Student: The target is YedF, a sulfurtransferase-like selenium metabolism protein from Bacillota: MNTVIIVNSETFGKGDETLGISLIGAFLRKIWANEEKPQTIIFYNSGVKHLGPQSTLLEVLHGLEEQGVELVACGTCIDHYGLKEVLQVGRRTDMAEIVHLMMTAEKTITV

The starting design is a 72-residue minibinder: QQTVYEILKEAGLSNKEIREFIKEYYRYRRLIRKVKGNEGEVKEIVKEFEKEFREKVGEKFFEKLLKKLLAA

A model of the two together, with the target as the first chain:
Amino acid sequence: MNTVIIVNSETFGKGDETLGISLIGAFLRKIWANEEKPQTIIFYNSGVKHLGPQSTLLEVLHGLEEQGVELVACGTCIDHYGLKEVLQVGRRTDMAEIVHLMMTAEKTITV
Amino acid sequence: QQTVYEILKEAGLSNKEIREFIKEYYRYRRLIRKVKGNEGEVKEIVKEFEKEFREKVGEKFFEKLLKKLLAA
């Protein structure tokens, strides 16, 4: 199934920052354990920080990538957060590809 | 605490090498989790980790990485 997950910020929901970061980790670990996988996870805004050197999520994100999940990150956002040459997982993309992925997905989930 | 990224950077690896080695580091961590503490299988995984990492990063930094790999 063509499911696209969108990580639109560093936290799962708005509220406590530490809890929100913990919840995005819990969410991704359950996605990793789930038999059905999204085709792609899109990261933009502060969500791209999860792909960088200070991320606590690198283990699960590498696990998802190993299982064939595409991890793509907004290039403008990568540049903003100073991650251009230090991205640890996933790949840079542009808005044209992001729009294409969103418009062709059978289901999108924004977290 | 010092991250795996910081350890590898301090050991002198380039950005491209760091990315490759971080990918491998977390692969080893997932392998260890799969065996759920089977002492013999963990030892075999650690031997492979040692072959890949020790020479590349040197004894000092390898010991830091091994400690993090095995930490509960």
């Amino acid at each position: 199934m063509n499911t696209v997950i969108i990580v639109n910020s560093e936290t799962f929901g708005k509220g406590d920052e530490t809890l929100g970061i913990s919840l995005i980790g819990a969410f991704l670990r359950k996605i990793w354990a789930n038999e059905e996988k999204p085709q792609t996870i899109i990261f933009y805004n502060s969500g791209v920080k999860h792909l960088g050197p200070q991320s606590t999520l690198l283990e699960v994100l590498h696990g998802l990538e190993e299982q064939g999940v595409e991890l793509v990150a907004c290039g403008t956002c990568i540049d903003h957060y100073g991650l251009k040459e230090v991205l640890q997982v996933g790949r840079r993309t542009d808005m044209a590809e992001i729009v294409h992925l969103m418009m062709t997905a059978e289901k999108t989930i924004t977290v | 605490q010092q991250t795996v990224y910081e350890i590898l950077k301090e050991a002198g690896l380039s950005n491209k090498e760091i990315r490759e080695f971080i990918k491998e580091y977390y692969r080893y961590r997932r392998l260890i989790r799969k065996v759920k503490g089977n002492e013999g299988e963990v030892k075999e995984i650690v031997k492979e980790f040692e072959k890949e990492f020790r020479e590349k990063v040197g004894e000092k930094f390898f010991e830091k990485l091994l400690k993090k790999l095995l930490a509960a």

How does it sit on the target?

Tutor: Mostly along its second helix. There, Arg19 hydrogen-bonds to the backbone of target Leu87 and Gly90, Lys23 rests against target His62, and Tyr26 covers target Leu58 and Glu59. Binder Arg29, Arg30 and Arg33 form salt bridges with target glutamates. From the first helix, Tyr5 meets target Pro53 and Gln88. All structures and outcomes here are computed, not measured.

Student: Assume the binder gains p.Tyr25Phe, where tyrosine makes no steady target contact. Is binding predicted to drop?

Tutor: No, it's predicted to stay about level. Phenylalanine makes no steady contact either, so the hydroxyl seems dispensable. The starting design remains the running best.

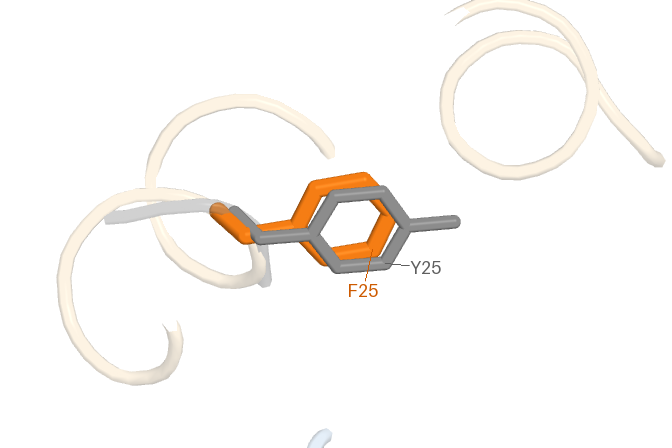
The p.Tyr25Phe site, with the old side chain gray and the new orange; target residues, blue in close-ups, are too distant to appear. The close-ups each come from a single predicted structure, whose polar contacts are dashed; only those that persist from model to model count as bonds in the text.

Student: With p.Lys9Leu, at another position off the interface, would the binder hold on more firmly?

Tutor: No, less firmly in the prediction, so lysine stays. Leucine doesn't engage the target either, and the contacts don't explain the loss.

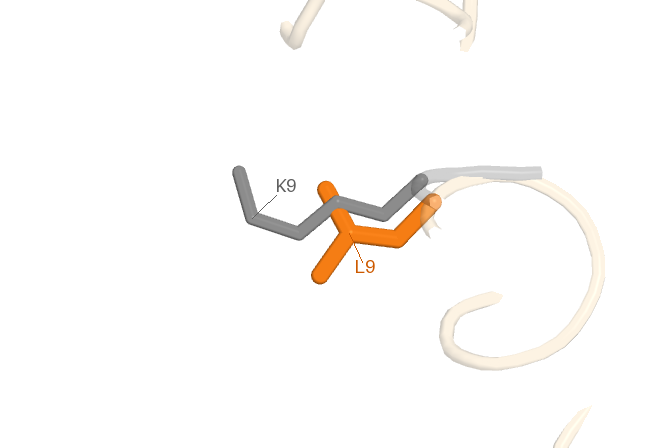
The p.Lys9Leu site, with no target residue near enough to draw.

Student: Binder Arg33 forms a salt bridge with target Glu59. Is p.Arg33Lys neutral for binding?

Tutor: Yes, it's predicted to be roughly neutral. Lysine keeps the bridge, suggesting that either positive side chain serves. The running best retains arginine.

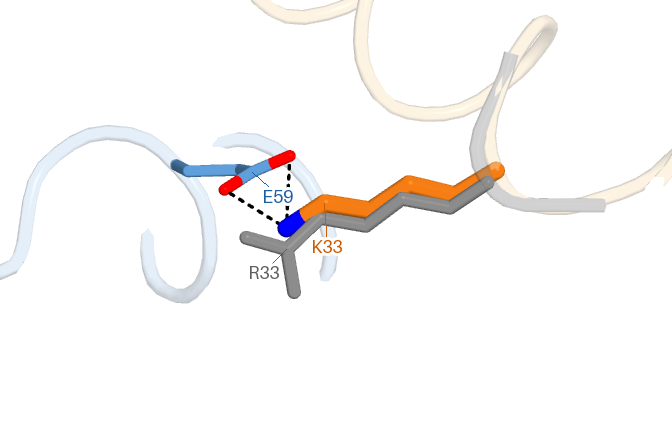
The p.Arg33Lys mutation beside target Glu59.

Student: Binder Asn15 grazes target Glu85 and Val86. Does p.Asn15Glu, together with p.Arg33Val at that salt bridge, disrupt association?

Tutor: Yes, predicted association is severely disrupted, and the pair is dropped. No reliable pose emerges. Losing the bridge and adding negative charge near target Glu85 could both hurt, but this variant can't separate them.

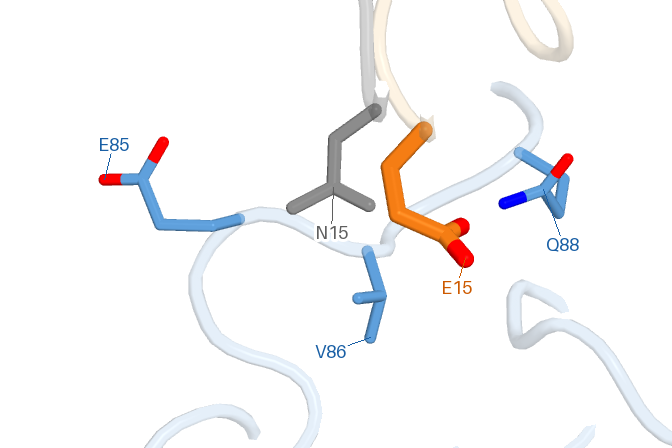
The p.Asn15Glu mutation with target Glu85, Val86 and Gln88.

Student: Binder Arg30 bridges to target Glu66, hydrogen-bonds to the Glu59 backbone, and lies against Glu59, His62 and Gly63. Does p.Arg30Ala make a weaker binder?

Tutor: Yes, weaker by prediction, so it isn't kept. Alanine only brushes target Glu59 and is probably too small to cover this patch. Elsewhere, binder Tyr26 gains contact with target His62, while binder Tyr5 loses target Gln88.

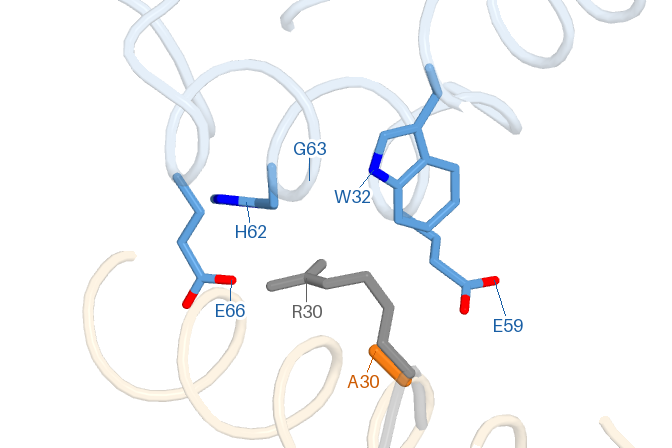
The p.Arg30Ala mutation with target Trp32, Glu59, His62, Gly63 and Glu66.

Student: Is a variant replacing that same arginine through p.Arg30Met, plus p.Phe21Lys off the interface, worse at binding than the running best?

Tutor: No, they're predicted to be comparable, and the running best stands. Binder Lys21 makes no steady contact, while Met30 lies against target Trp32 and Gly63. Nonpolar packing may offset the lost salt bridge, though neither mutation is isolated.

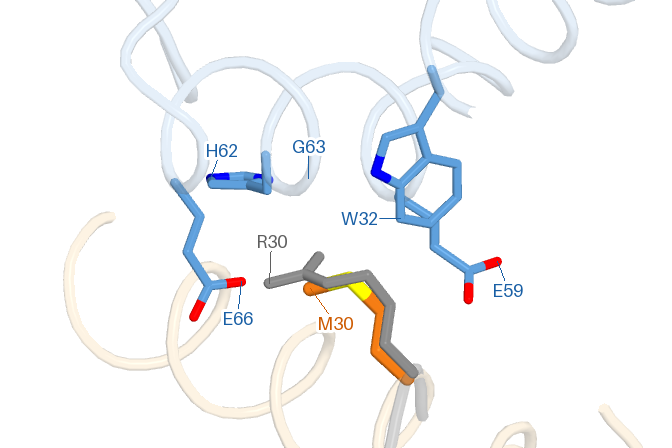
The p.Arg30Met mutation with target Trp32, Glu59, His62, Gly63 and Glu66.

Student: Binder Ile22 touches target Gln88, and binder Arg29 both leans on and pairs charges with target Glu59. Assume p.Ile22Val and p.Arg29Leu arrive together. Is binding predicted to drop?

Tutor: No, it's predicted to rise, making this the running best. Val22 lightly touches target Leu58, His62 and Gln88, and Leu29 rests on target Glu59 without a bridge. Binder Arg30 also loses its Glu59 contacts. The bridge from position 29 seems expendable, but the contacts don't explain the gain, and neither mutation earns separate credit.

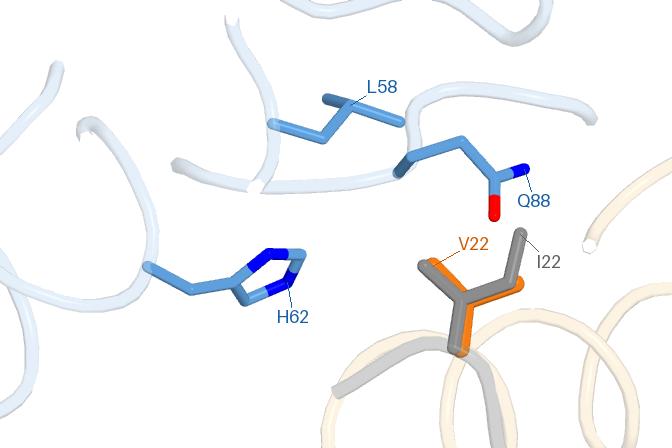
The p.Ile22Val mutation with target Leu58, His62 and Gln88.

Student: If p.Val22His replaced that lightly touching valine, would the binder hold on more firmly?

Tutor: No, far less firmly in the model, so valine stays. His22 packs against and hydrogen-bonds to target Gln88, and binder Arg30 regains its backbone bond to target Glu59. However, binder Lys23 and Arg30 lose target His62, and Arg30 also loses target Gly63. The ring may nudge the neighbouring helices out of fit.

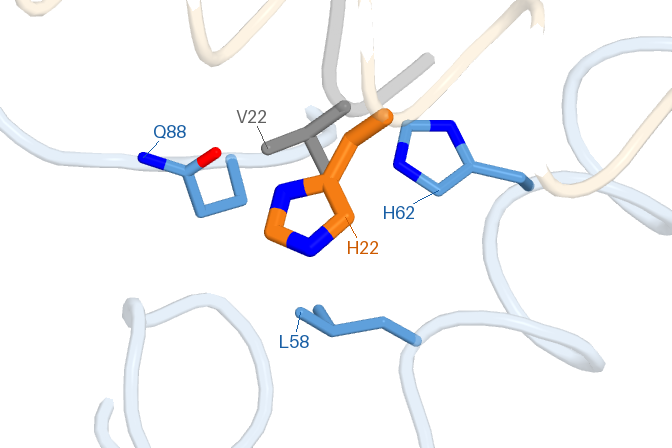
The p.Val22His mutation with target Leu58, His62 and Gln88.

Student: Is p.Asn15His neutral, given that the asparagine only skims target Glu85 and Val86?

Tutor: No, it's predicted to be strongly detrimental and is discarded. Histidine skims the same residues, so the contacts offer no explanation.

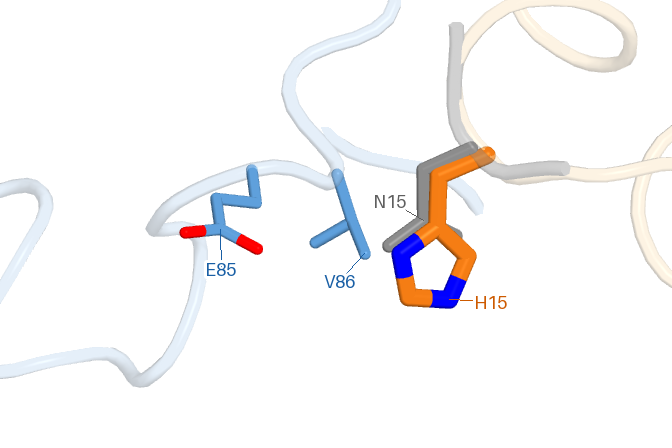
The p.Asn15His mutation beside target Glu85 and Val86.

Student: Does p.Asn15Glu at that same spot disrupt association when paired with p.Glu41Leu, off the interface in the third helix?

Tutor: Yes, modelled association suffers, and neither is kept. Glu15 now presses against target Val86, while Leu41 makes no steady contact. Repulsion from target Glu85 is plausible, but either mutation could be responsible.

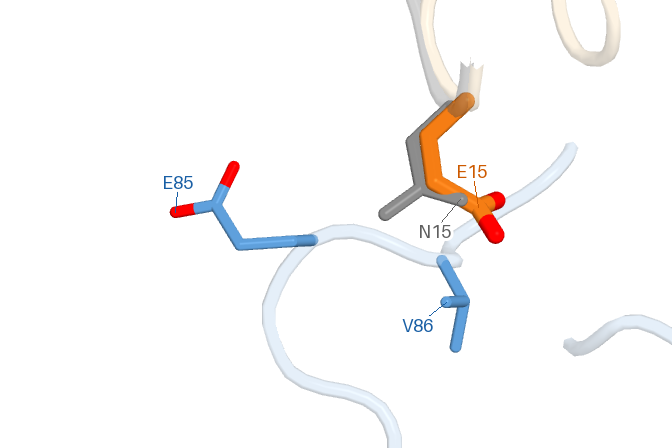
The p.Asn15Glu mutation beside target Glu85 and Val86.

Student: In the running best, Tyr26 covers target Leu58, Glu59 and His62. Does p.Tyr26Met make a weaker binder?

Tutor: Yes, it's predicted to be much weaker, with no dependable pose. A flexible chain probably can't replace the ring's broad, flat face. Tyrosine stays.

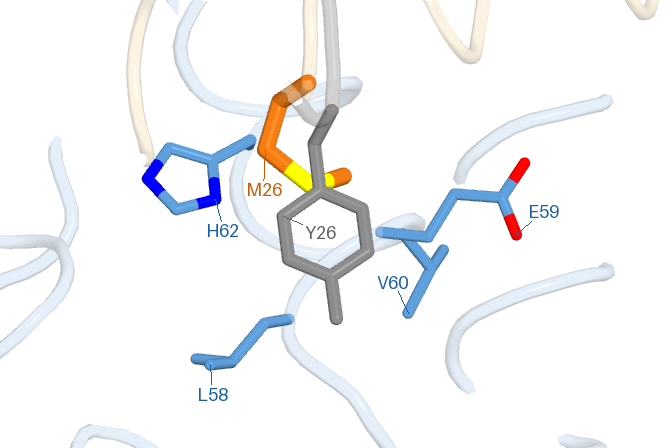
The p.Tyr26Met variant laid onto the earlier pose, with target Leu58, Glu59, Val60 and His62.

Student: Binder Arg33 lies along target Glu59 and still bridges to it. Is the p.Arg33Gln variant worse at binding than the running best?

Tutor: Yes, far worse by prediction, so it's dropped. The binder can't be placed with confidence. Since lysine serves here and neutral glutamine doesn't, positive charge likely matters.

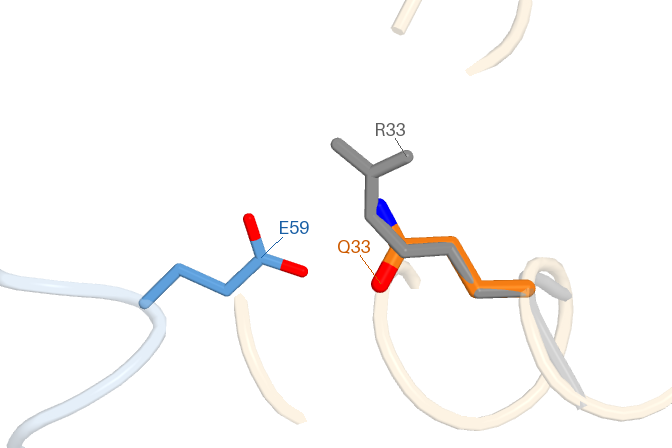
The p.Arg33Gln variant laid onto the earlier pose, beside target Glu59.

Student: Binder Arg30 now touches target Trp32, His62 and Gly63 and bridges to Glu66. Assume p.Arg30Ile is introduced. Is binding predicted to drop?

Tutor: No, it's predicted to rise, and this becomes the running best. Ile30 keeps only the contact with target Trp32, while binder Val22 settles against target Gln88. Taken with alanine and methionine, this suggests that nonpolar bulk against the tryptophan can replace the salt bridge.

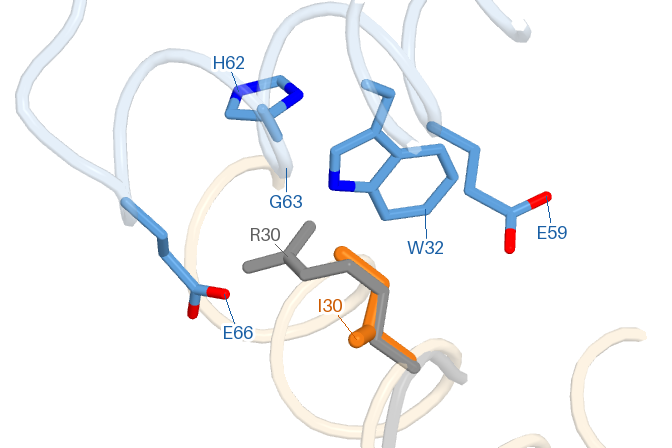
The p.Arg30Ile mutation with target Trp32, Glu59, His62, Gly63 and Glu66.

Student: With p.Tyr26Phe altering the ring over target Leu58, Glu59 and His62, would the binder hold on more firmly?

Tutor: No, it's expected to hold about as firmly, so tyrosine remains. Phenylalanine covers the same residues, implying that the ring matters more than its hydroxyl.

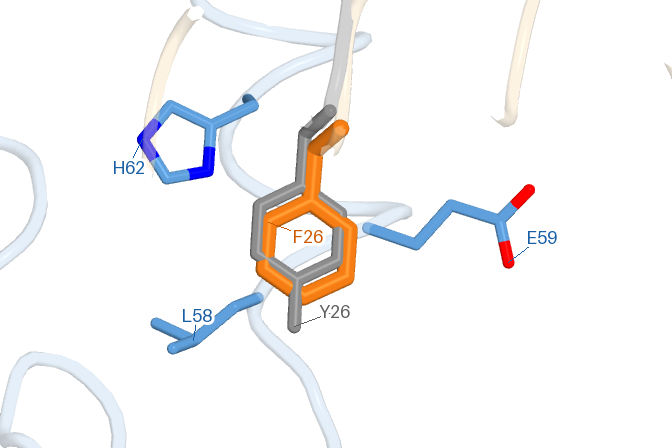
The p.Tyr26Phe mutation with target Leu58, Glu59 and His62.

Student: Binder Glu6 hydrogen-bonds to target Gln54. Is p.Glu6Asp neutral for binding?

Tutor: No, it's predicted to be beneficial and joins the running best. Asp6 keeps that bond, and its shorter side chain may give up less freedom in forming it.

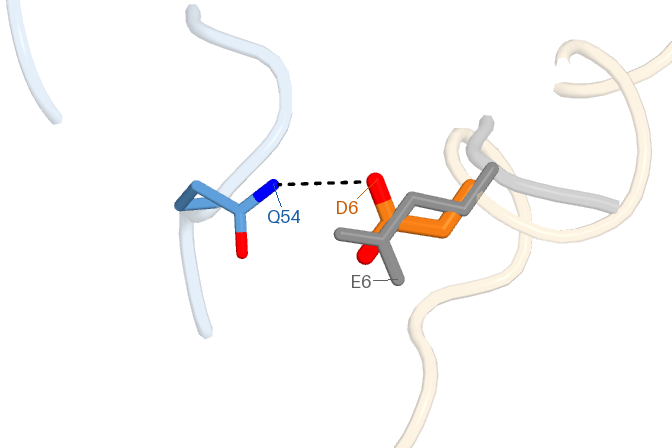
The p.Glu6Asp mutation beside target Gln54.

Student: Does p.Tyr26Ile, replacing the ring that covers target Leu58, Glu59 and His62, disrupt association?

Tutor: Yes, severely in the prediction, so it isn't kept. Isoleucine reaches the same residues, though binder Tyr5 loses target Gln88. A branched side chain apparently fits this surface less well than an aromatic one.

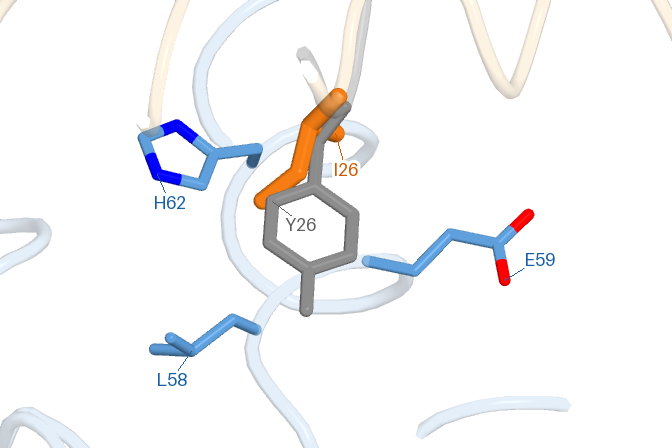
The p.Tyr26Ile mutation with target Leu58, Glu59 and His62.

Student: Does p.Asp6Pro, replacing the partner of target Gln54, make a weaker binder?

Tutor: Yes, predicted binding is much weaker, and aspartate stays. Pro6 has no steady target contact and binder Tyr5 loses target Gln88, although binder Thr3 gains a hydrogen bond to the backbone of target Pro53. Besides removing the Gln54 bond, proline may distort the first helix.

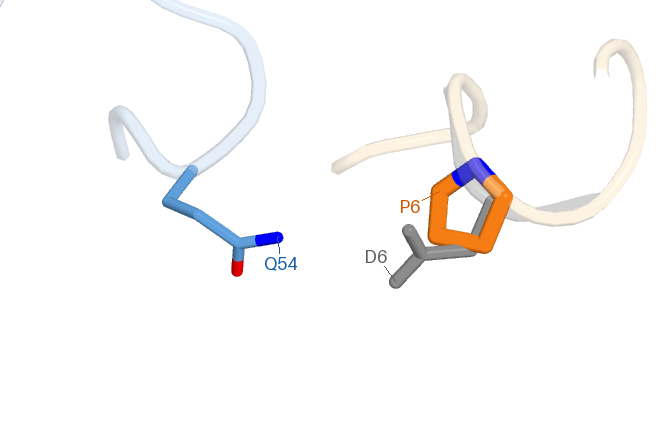
The p.Asp6Pro mutation beside target Gln54.

Student: Which design comes out best overall?

Tutor: The one carrying p.Glu6Asp, p.Ile22Val, p.Arg29Leu and p.Arg30Ile. It's predicted to bind far better than the start, with a confidently modelled interface. Its sequence is: QQTVYDILKEAGLSNKEIREFVKEYYRYLILIRKVKGNEGEVKEIVKEFEKEFREKVGEKFFEKLLKKLLAA

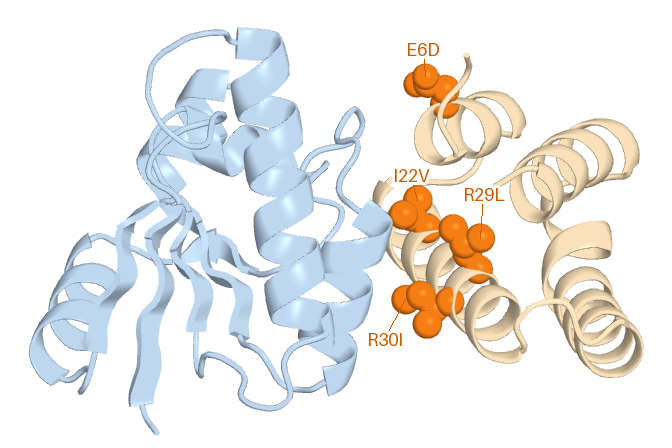
The whole final complex, with the target pale blue, the binder pale orange and side chains that differ from the start as orange spheres.

Student: So what does this target want from a binder?

Tutor: The predictions favor an aromatic ring at binder position 26 over target Leu58, Glu59 and His62, and a positive charge at 33 facing target Glu59. They also favor isoleucine at 30 against target Trp32, and aspartate at 6 bonding to target Gln54. Valine at 22 and leucine at 29 are supported only as a pair. Binder Tyr5, Arg19 and Lys23 complete the interface, though no variant probes them.

They argue against nonaromatic replacements at 26, a neutral residue at 33, alanine at 30, histidine at 22 and proline at 6. They also favor keeping binder Lys9 and Asn15, even though these make little or no contact with the target.